A phenylalanine in a surface loop marks this site on the C2 domain-containing protein from Entamoeba, next to strands that mix hydrophobic and charged side chains. The binder is a nanobody of 121 residues. Every structure and every effect on binding described here is inferred by computation, not observed in an experiment.

Target sequence: MVIYSVLLNIVSATDLYADITGILEAYVSFKTNRTEKQTTRQYEKSLNPFWCEEFPAVIEDGEEIIFHIKNGKSLKKSVGIASYVFSPMKIGDIRREKIPIKDVGTLTIKITCQNIEQPPYN

Starting nanobody: DVQLQESGGGSVQAGGSLTLSCTASGLIVDLHGFGWYRQAPGKERELIATIFDPDDTDYKDSVQGRFIITRDNTGDNTKSTVTLQMNRLKPEDTAVYYCNTRNRLDGVETWGQGTRVTVSS

The two are predicted to dock like this:
């Protein structure tokens, strides 16, 4: 199984929707099979947040990564879910992806491939 | 140790342009990325633009298309100059602007002292 060591940047989201309260301080969390849960800071009140926050991650070829978008001002209520299926990269590649968030908006991520390896056979 | 110095702030009328400069020393150029932040009176500091390599930039929507961040690593591997070209300025752009650099490996940040930009109607 090919494994990718990447820098995963949670760049921004656009066209989010606040519920009836009208208050949205969105944040994003994700994990991978080989990376413990990572969480962006809760950010400004915005329907178009700009985090630009970078996380080291280890991703398996073909792994589906689930991004949870939540509202810190609404009892951590889910705003939406975005799903991305990782595909192979070359070392040094930078990939920018716009991922639909289920029901509302778009999540923008940026992935920089730093290393590629095959784990030992066990 | 990393040091940053901002310059280029000042007063301008709406619709005008300003260029901010951030000179940095003590870097490991391949590991340090840069961001511009701004803080308007009574507001929280906000990230508006980032750059790592010349083709690796990101912008907040409110400045996209008006502001251009660039980076010049002229000299040795310890120095960079980062520039923010601000065009079609609006009164809402009035703030203190800060240069920030972050070491990608250990996450250590360094901040400039800030430069004031005032945009009048």

Residues are numbered sequentially along each chain, without an antibody numbering scheme. At the start, the nanobody's framework residues Leu47 and Lys60 rest against that phenylalanine, target Phe50. CDR2 lies across target Val11, Cys52, Ile94, Arg96 and Lys110, and CDR3 reaches target Leu7 and Glu54. All substitutions are in the nanobody, and each step is made on and compared with the template, meaning the best design so far.

The first step is D56N in CDR2, where Asp56 lies against target Ile94 and forms salt bridges with target Arg96 and Lys110. Predicted binding is much weaker. The variant has no reliable placement on the target. Asparagine is nearly the same size and shape as aspartate, so the likely cause is the loss of negative charge beside the basic pair.

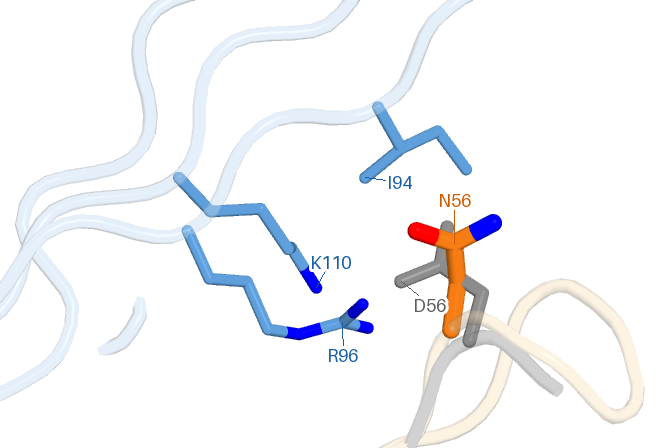
D56N overlaid on the earlier pose near target Ile94, Arg96 and Lys110, with the old side chain gray, the new one orange and target residues blue. Only one of the repeated predictions is pictured each time, with dashes for its possible hydrogen bonds; the text follows the consensus of the predictions, so the two can differ.

Step 2, T57P, replaces the neighboring threonine, which only grazes target Arg96. Predicted binding is stronger, and Pro57 enters the template. The proline makes no more contact than the threonine did, but nanobody Asp56 gains a backbone hydrogen bond to target Lys110, Asp53 settles against target Ile94, and Lys60 hydrogen-bonds to target Tyr43. Proline restricts the backbone, which may hold CDR2 in a shape that suits the site.

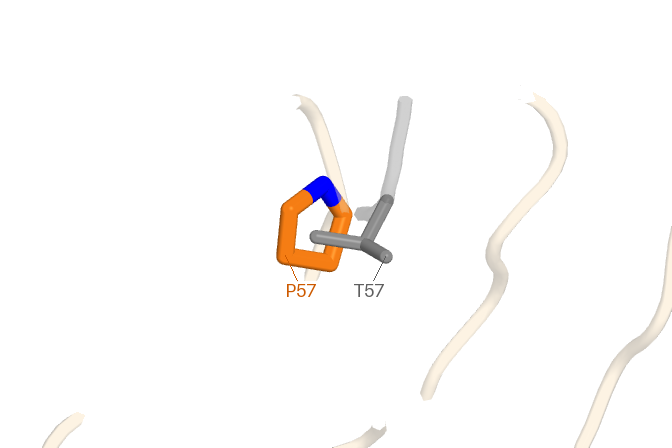
T57P, with no target residue near enough to draw.

In step 3, P57A exchanges that proline, still only brushing target Arg96, for alanine. The result is weaker predicted binding, so Pro57 stays. Ala57 makes a backbone hydrogen bond to Arg96, and a close approach between nanobody Glu46 and target Glu44 disappears, but Asp56 loses its backbone bond to target Lys110. The proline's presumed hold on the loop seems to be worth more than either gain.

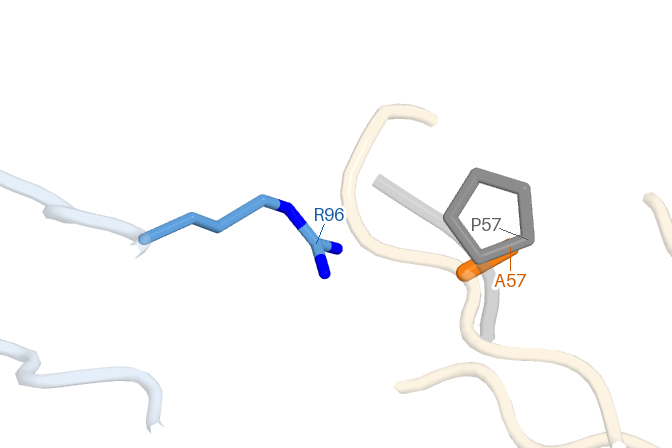
P57A beside target Arg96.

Step 4 moves to CDR1 with G33L, at a glycine that has no lasting contact with the target. Predicted binding becomes stronger, and Leu33 is carried forward. The leucine has no lasting target contact either, yet the interface shifts. Nanobody Phe52 takes over from Asp53 against target Ile94, Arg102 forms a salt bridge with target Glu54, and Arg104 hydrogen-bonds to target Thr112, while the Lys60 bond to target Tyr43 is lost. Leucine may fill space within the nanobody and support the neighboring loops.

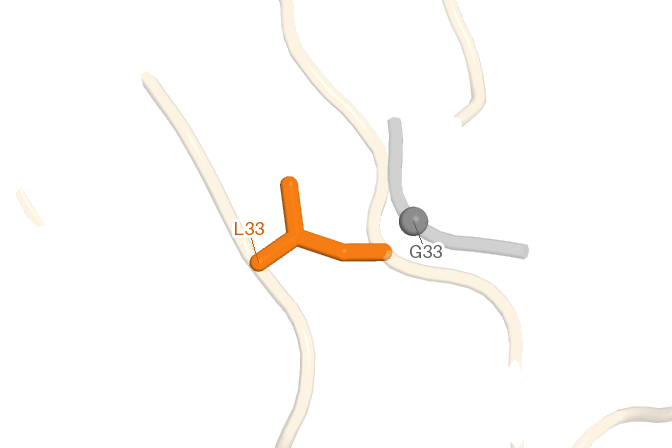
G33L, with no target residue within drawing range.

F52P, in step 5, replaces the CDR2 phenylalanine that now leans on target Ile94. Predicted binding is far weaker, and the template keeps Phe52. No dependable pose emerges. Proline both removes an aromatic ring from a hydrophobic partner and constrains the backbone, and either could be responsible.

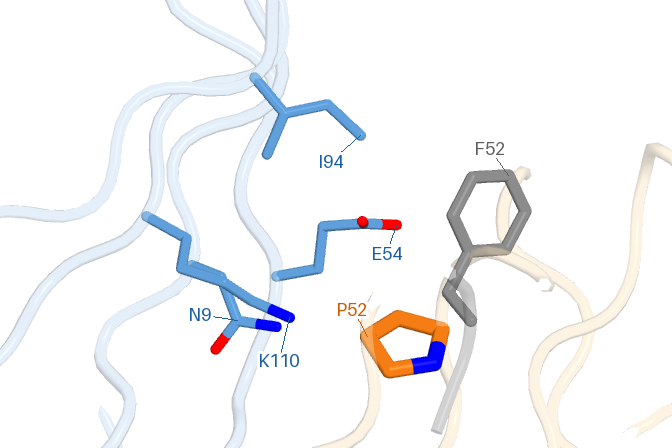
F52P with target Asn9, Glu54, Ile94 and Lys110.

Step 6 is R104Y in CDR3. Arg104 lies along target Leu7, pairs with target Glu54 and hydrogen-bonds to target Thr112. With tyrosine, predicted binding is much weaker, and the substitution is dropped. The model cannot place this variant with confidence. Tyrosine offers bulk and a hydrogen-bonding group, but it probably cannot stand in for a flexible chain that brings positive charge to Glu54.

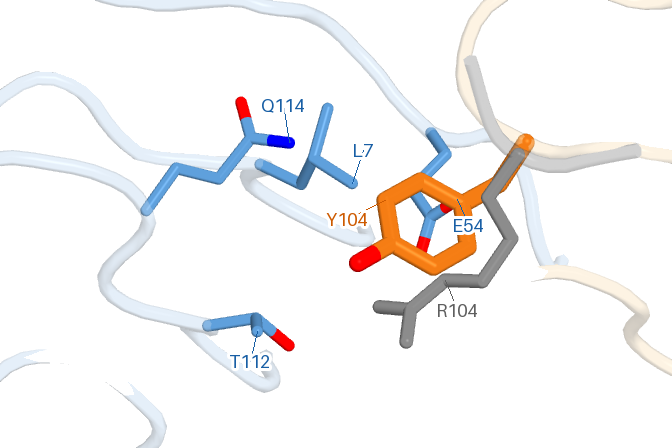
R104Y laid onto the earlier pose, with target Leu7, Glu54, Thr112 and Gln114.

Step 7 combines D56R and Y59V in CDR2. Asp56 has its salt bridges to target Arg96 and Lys110 and its backbone bond to Lys110, whereas Tyr59 just skims target Phe50. Together they make predicted binding much weaker, and neither is kept. The pose is uncertain. An arginine facing basic residues should be repelled, in line with D56N, but the valine's share cannot be separated out.

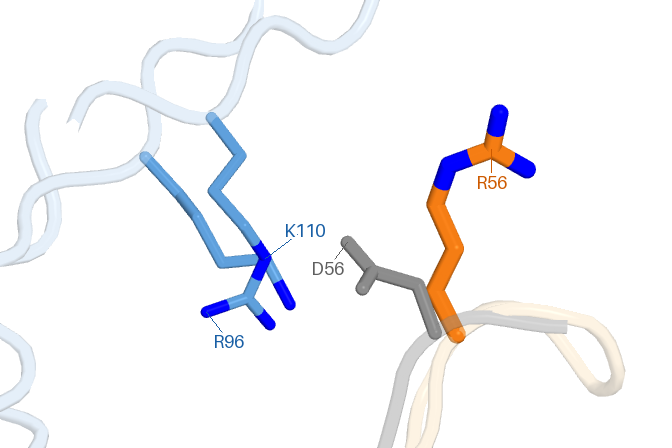
D56R on the earlier pose, facing target Arg96 and Lys110.

Step 8, P57I, returns to the proline at the fringe of target Arg96. Predicted binding is weaker, leaving the template as it is. Like alanine, isoleucine forms a backbone hydrogen bond to Arg96 while Asp56 loses its own to target Lys110. Nanobody Glu44, Asp56 and Asp58 gain packing on target Glu44, Ile94 and Cys52 respectively, but Phe52 leaves target Ile94 and Asp61 leaves target Asn48. With small and bulky replacements both falling short, backbone shape is the likelier requirement here.

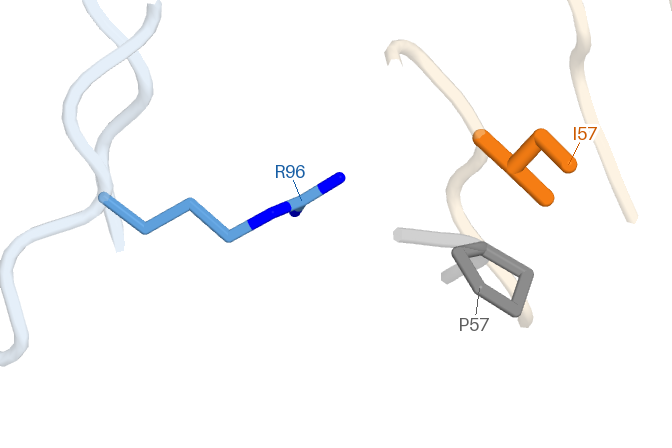
P57I next to target Arg96.

In step 9, D58A shortens a CDR2 aspartate that sits against target Val11 and Phe50 and forms salt bridges with target Arg96 and Lys110. Much weaker binding is predicted, and Asp58 remains. The alanine variant finds no settled position. It gives up both charge and packing surface, so this step alone cannot say which matters more.

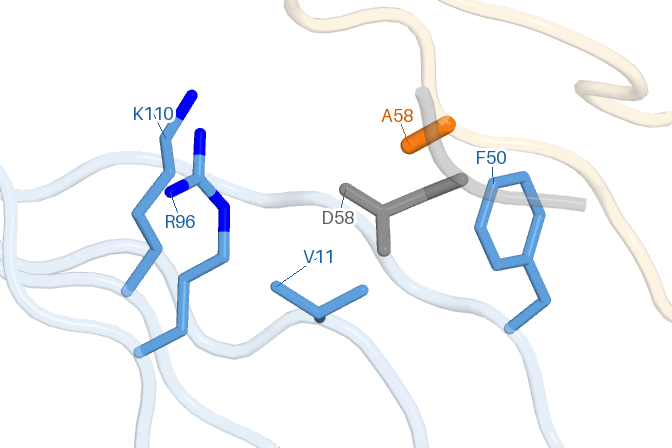
D58A among target Val11, Phe50, Arg96 and Lys110.

Step 10, R104S, puts a small polar residue in place of the arginine spanning target Leu7, Glu54 and Thr112. Predicted binding is again far weaker, and the arginine is retained. There is no trustworthy pose. Serine and tyrosine differ greatly in size but are both uncharged, which suggests that the pairing with Glu54 is central to this position.

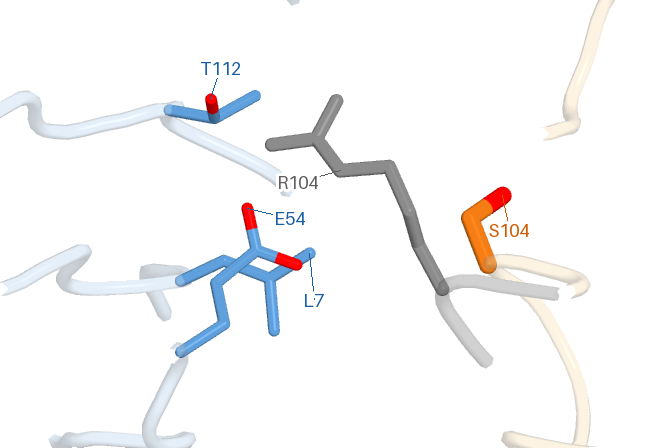
R104S superposed on the earlier pose, with target Leu7, Glu54 and Thr112.

Step 11 is L105D, at the next CDR3 residue, a leucine without persistent target contacts. Predicted binding turns out much weaker, so Leu105 stays. The aspartate has no persistent contact either, and nanobody Phe52 loses its packing on target Ile94. That hardly explains so large an effect. The new charge might disturb CDR3 or compete for the nearby arginines.

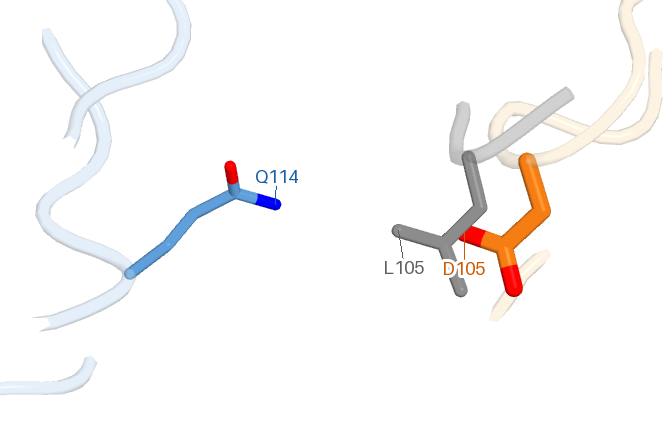
L105D near target Gln114.

D53G, in step 12, removes a CDR2 side chain that only brushes target Ile94. Predicted binding is weaker, and the template is unchanged. Gly53 makes no steady contact, and nanobody Phe52 comes off Ile94. Asp56 now packs against target Lys110 but loses its backbone bond to it. Glycine's flexibility may loosen the loop that presents these residues.

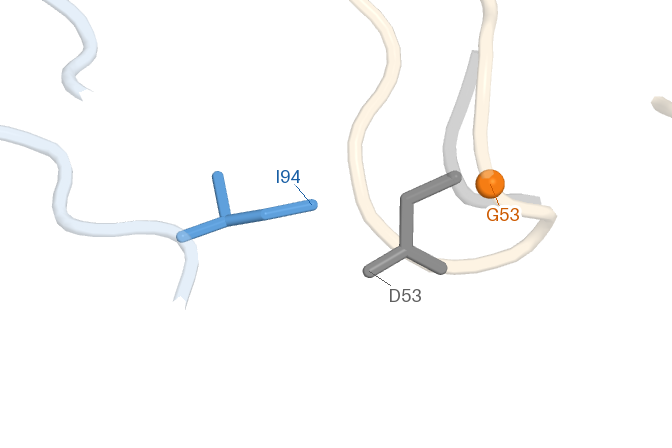
D53G beside target Ile94.

Step 13 introduces D56F at the aspartate that pairs with target Arg96 and Lys110 and also bonds to Lys110 through its backbone. The variant has much weaker predicted binding and is set aside. Its placement is unreliable. Although aromatic rings can stack against basic side chains, this spot appears to need a carboxylate, which every replacement tried here lacks.

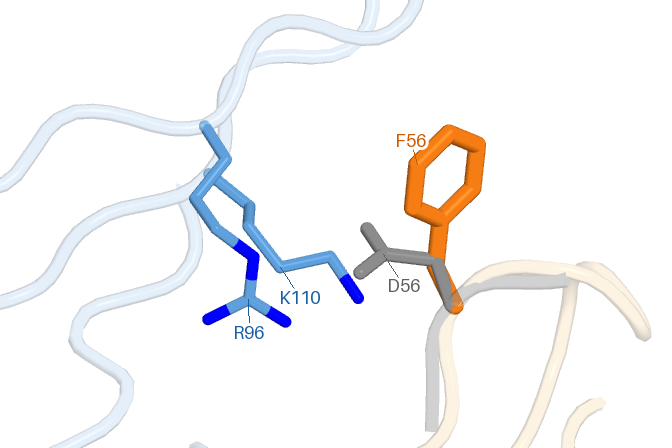
D56F mapped onto the earlier pose, with target Arg96 and Lys110.

In step 14, R102K changes the CDR3 arginine that forms a salt bridge with target Glu54. Predicted binding is about the same, and the template keeps Arg102. Lys102 makes no lasting target contact, so this particular salt bridge looks dispensable, at least while the side chain remains long and positive.

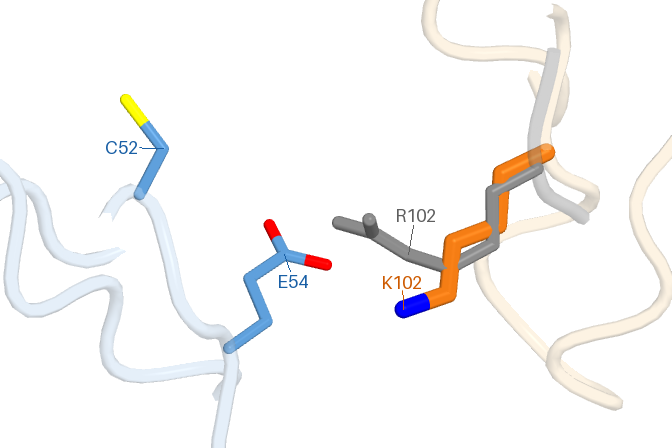
R102K with target Cys52 and Glu54.

Step 15 pairs D55S in CDR2 with D106S in CDR3, where neither aspartate is in steady contact with the target. Predicted binding is stronger, and both serines join the template. They make no steady contacts themselves, so the interface offers no direct explanation. Shedding unpaired negative charge may help near the target's glutamates, or the loops may sit more comfortably. Neither substitution can be credited alone.

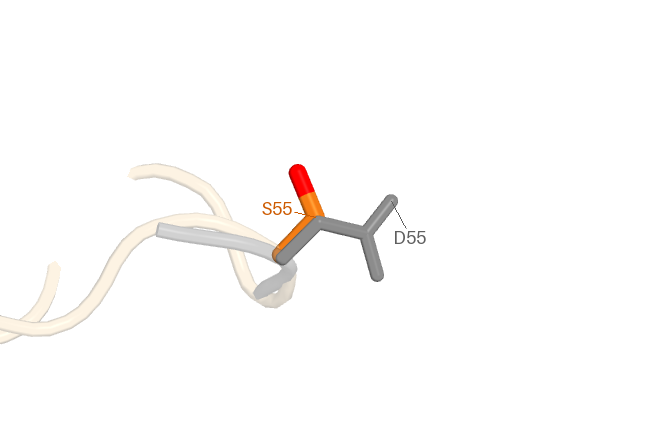
D55S, with no target residue close enough to show.

Step 16, D58M, replaces the aspartate that touches target Val11 and Phe50 and pairs with target Arg96 and Lys110. Predicted binding is much weaker, so Asp58 is kept. Methionine preserves the packing on Val11 and Phe50 and extends it to target Cys52 and Lys110, but it cannot form salt bridges. Nanobody Asp56 also loses its backbone bond to Lys110, and Asp61 loses its hold on target Asn48. Taken with D58A, this suggests that hydrophobic contact cannot make up for the charge.

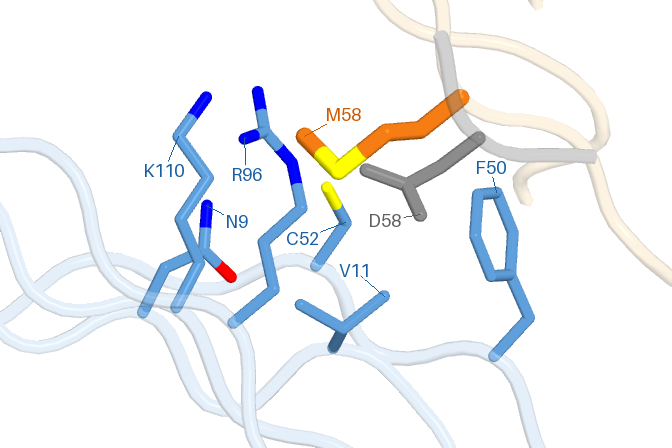
D58M surrounded by target Asn9, Val11, Phe50, Cys52, Arg96 and Lys110.

Step 17 is R102S. In the present template, Arg102 makes only glancing contact with target Cys52. Serine gives far weaker predicted binding and is not adopted. No convincing pose is found, which the loss of so light a contact does not explain. Since lysine was tolerated on the previous template, length or positive charge probably matters, whether for shaping CDR3 or for attraction toward target Glu54.

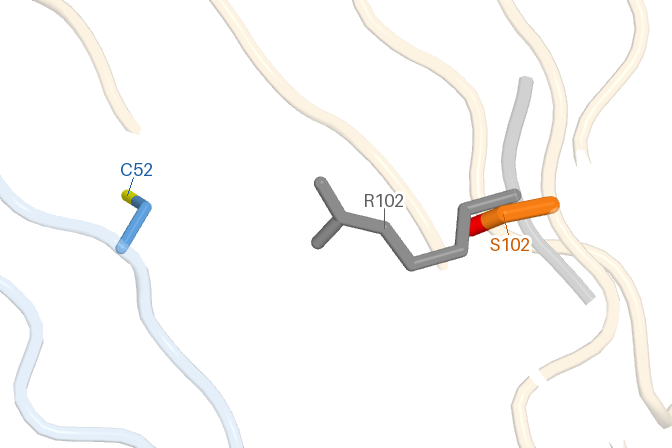
R102S near target Cys52.

Step 18 repeats D53G, now on the template carrying Ser55 and Ser106, where Asp53 still grazes target Ile94. This time predicted binding is much weaker, and Asp53 stays. The glycine again has no steady contact, and the losses are distant: nanobody Arg104 lets go of target Leu7 and Thr112, and Asp61 loses its hydrogen bond to target Asn48. A looser CDR2 may alter how the whole nanobody sits.

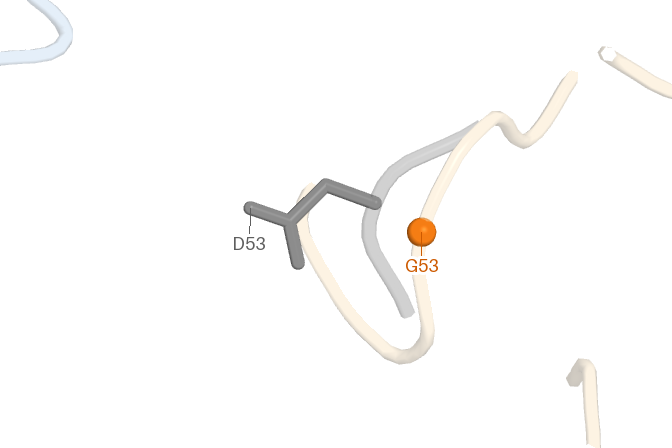
D53G with the earlier binder laid onto the new pose and no target residue near enough to draw.

The best design overall comes from step 15 and carries G33L, D55S, T57P and D106S. Its interface is modelled with confidence, and its predicted binding is much stronger than that of the starting nanobody.

Final sequence: DVQLQESGGGSVQAGGSLTLSCTASGLIVDLHLFGWYRQAPGKERELIATIFDPSDPDYKDSVQGRFIITRDNTGDNTKSTVTLQMNRLKPEDTAVYYCNTRNRLSGVETWGQGTRVTVSS

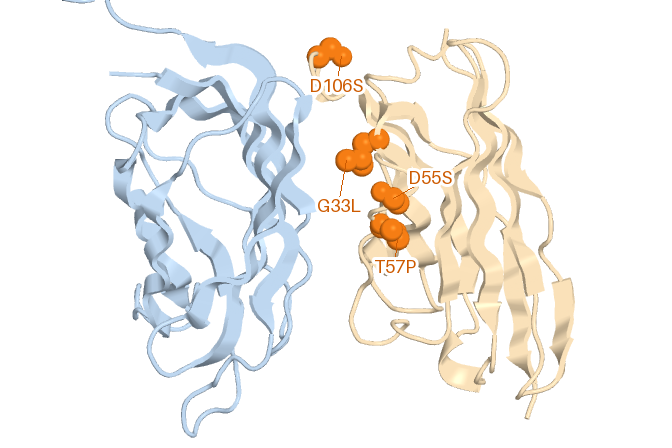
The final complex, with the target pale blue, the nanobody pale orange and the side chains that differ from the start as orange spheres.

The predictions favor a binder that matches the target's charges. Aspartates at nanobody positions 56 and 58 meet target Arg96 and Lys110, and an arginine at 104 pairs with target Glu54 while touching Leu7 and Thr112. Around them, nanobody Leu47, Thr50 and Lys60 cover target Phe50 and Cys52, and Asp61 bonds to target Asn48, although these positions are not varied here.

The modelled gains all come from positions with little or no target contact: proline at 57, leucine at 33, and serines at 55 and 106 taken together. The predictions also favor keeping Phe52, Asp53, Leu105 and a long basic side chain at 102. They disfavor removing the charge at 56, 58 or 104, even in exchange for more packing, as well as proline at 52, glycine at 53, serine at 102 and aspartate at 105.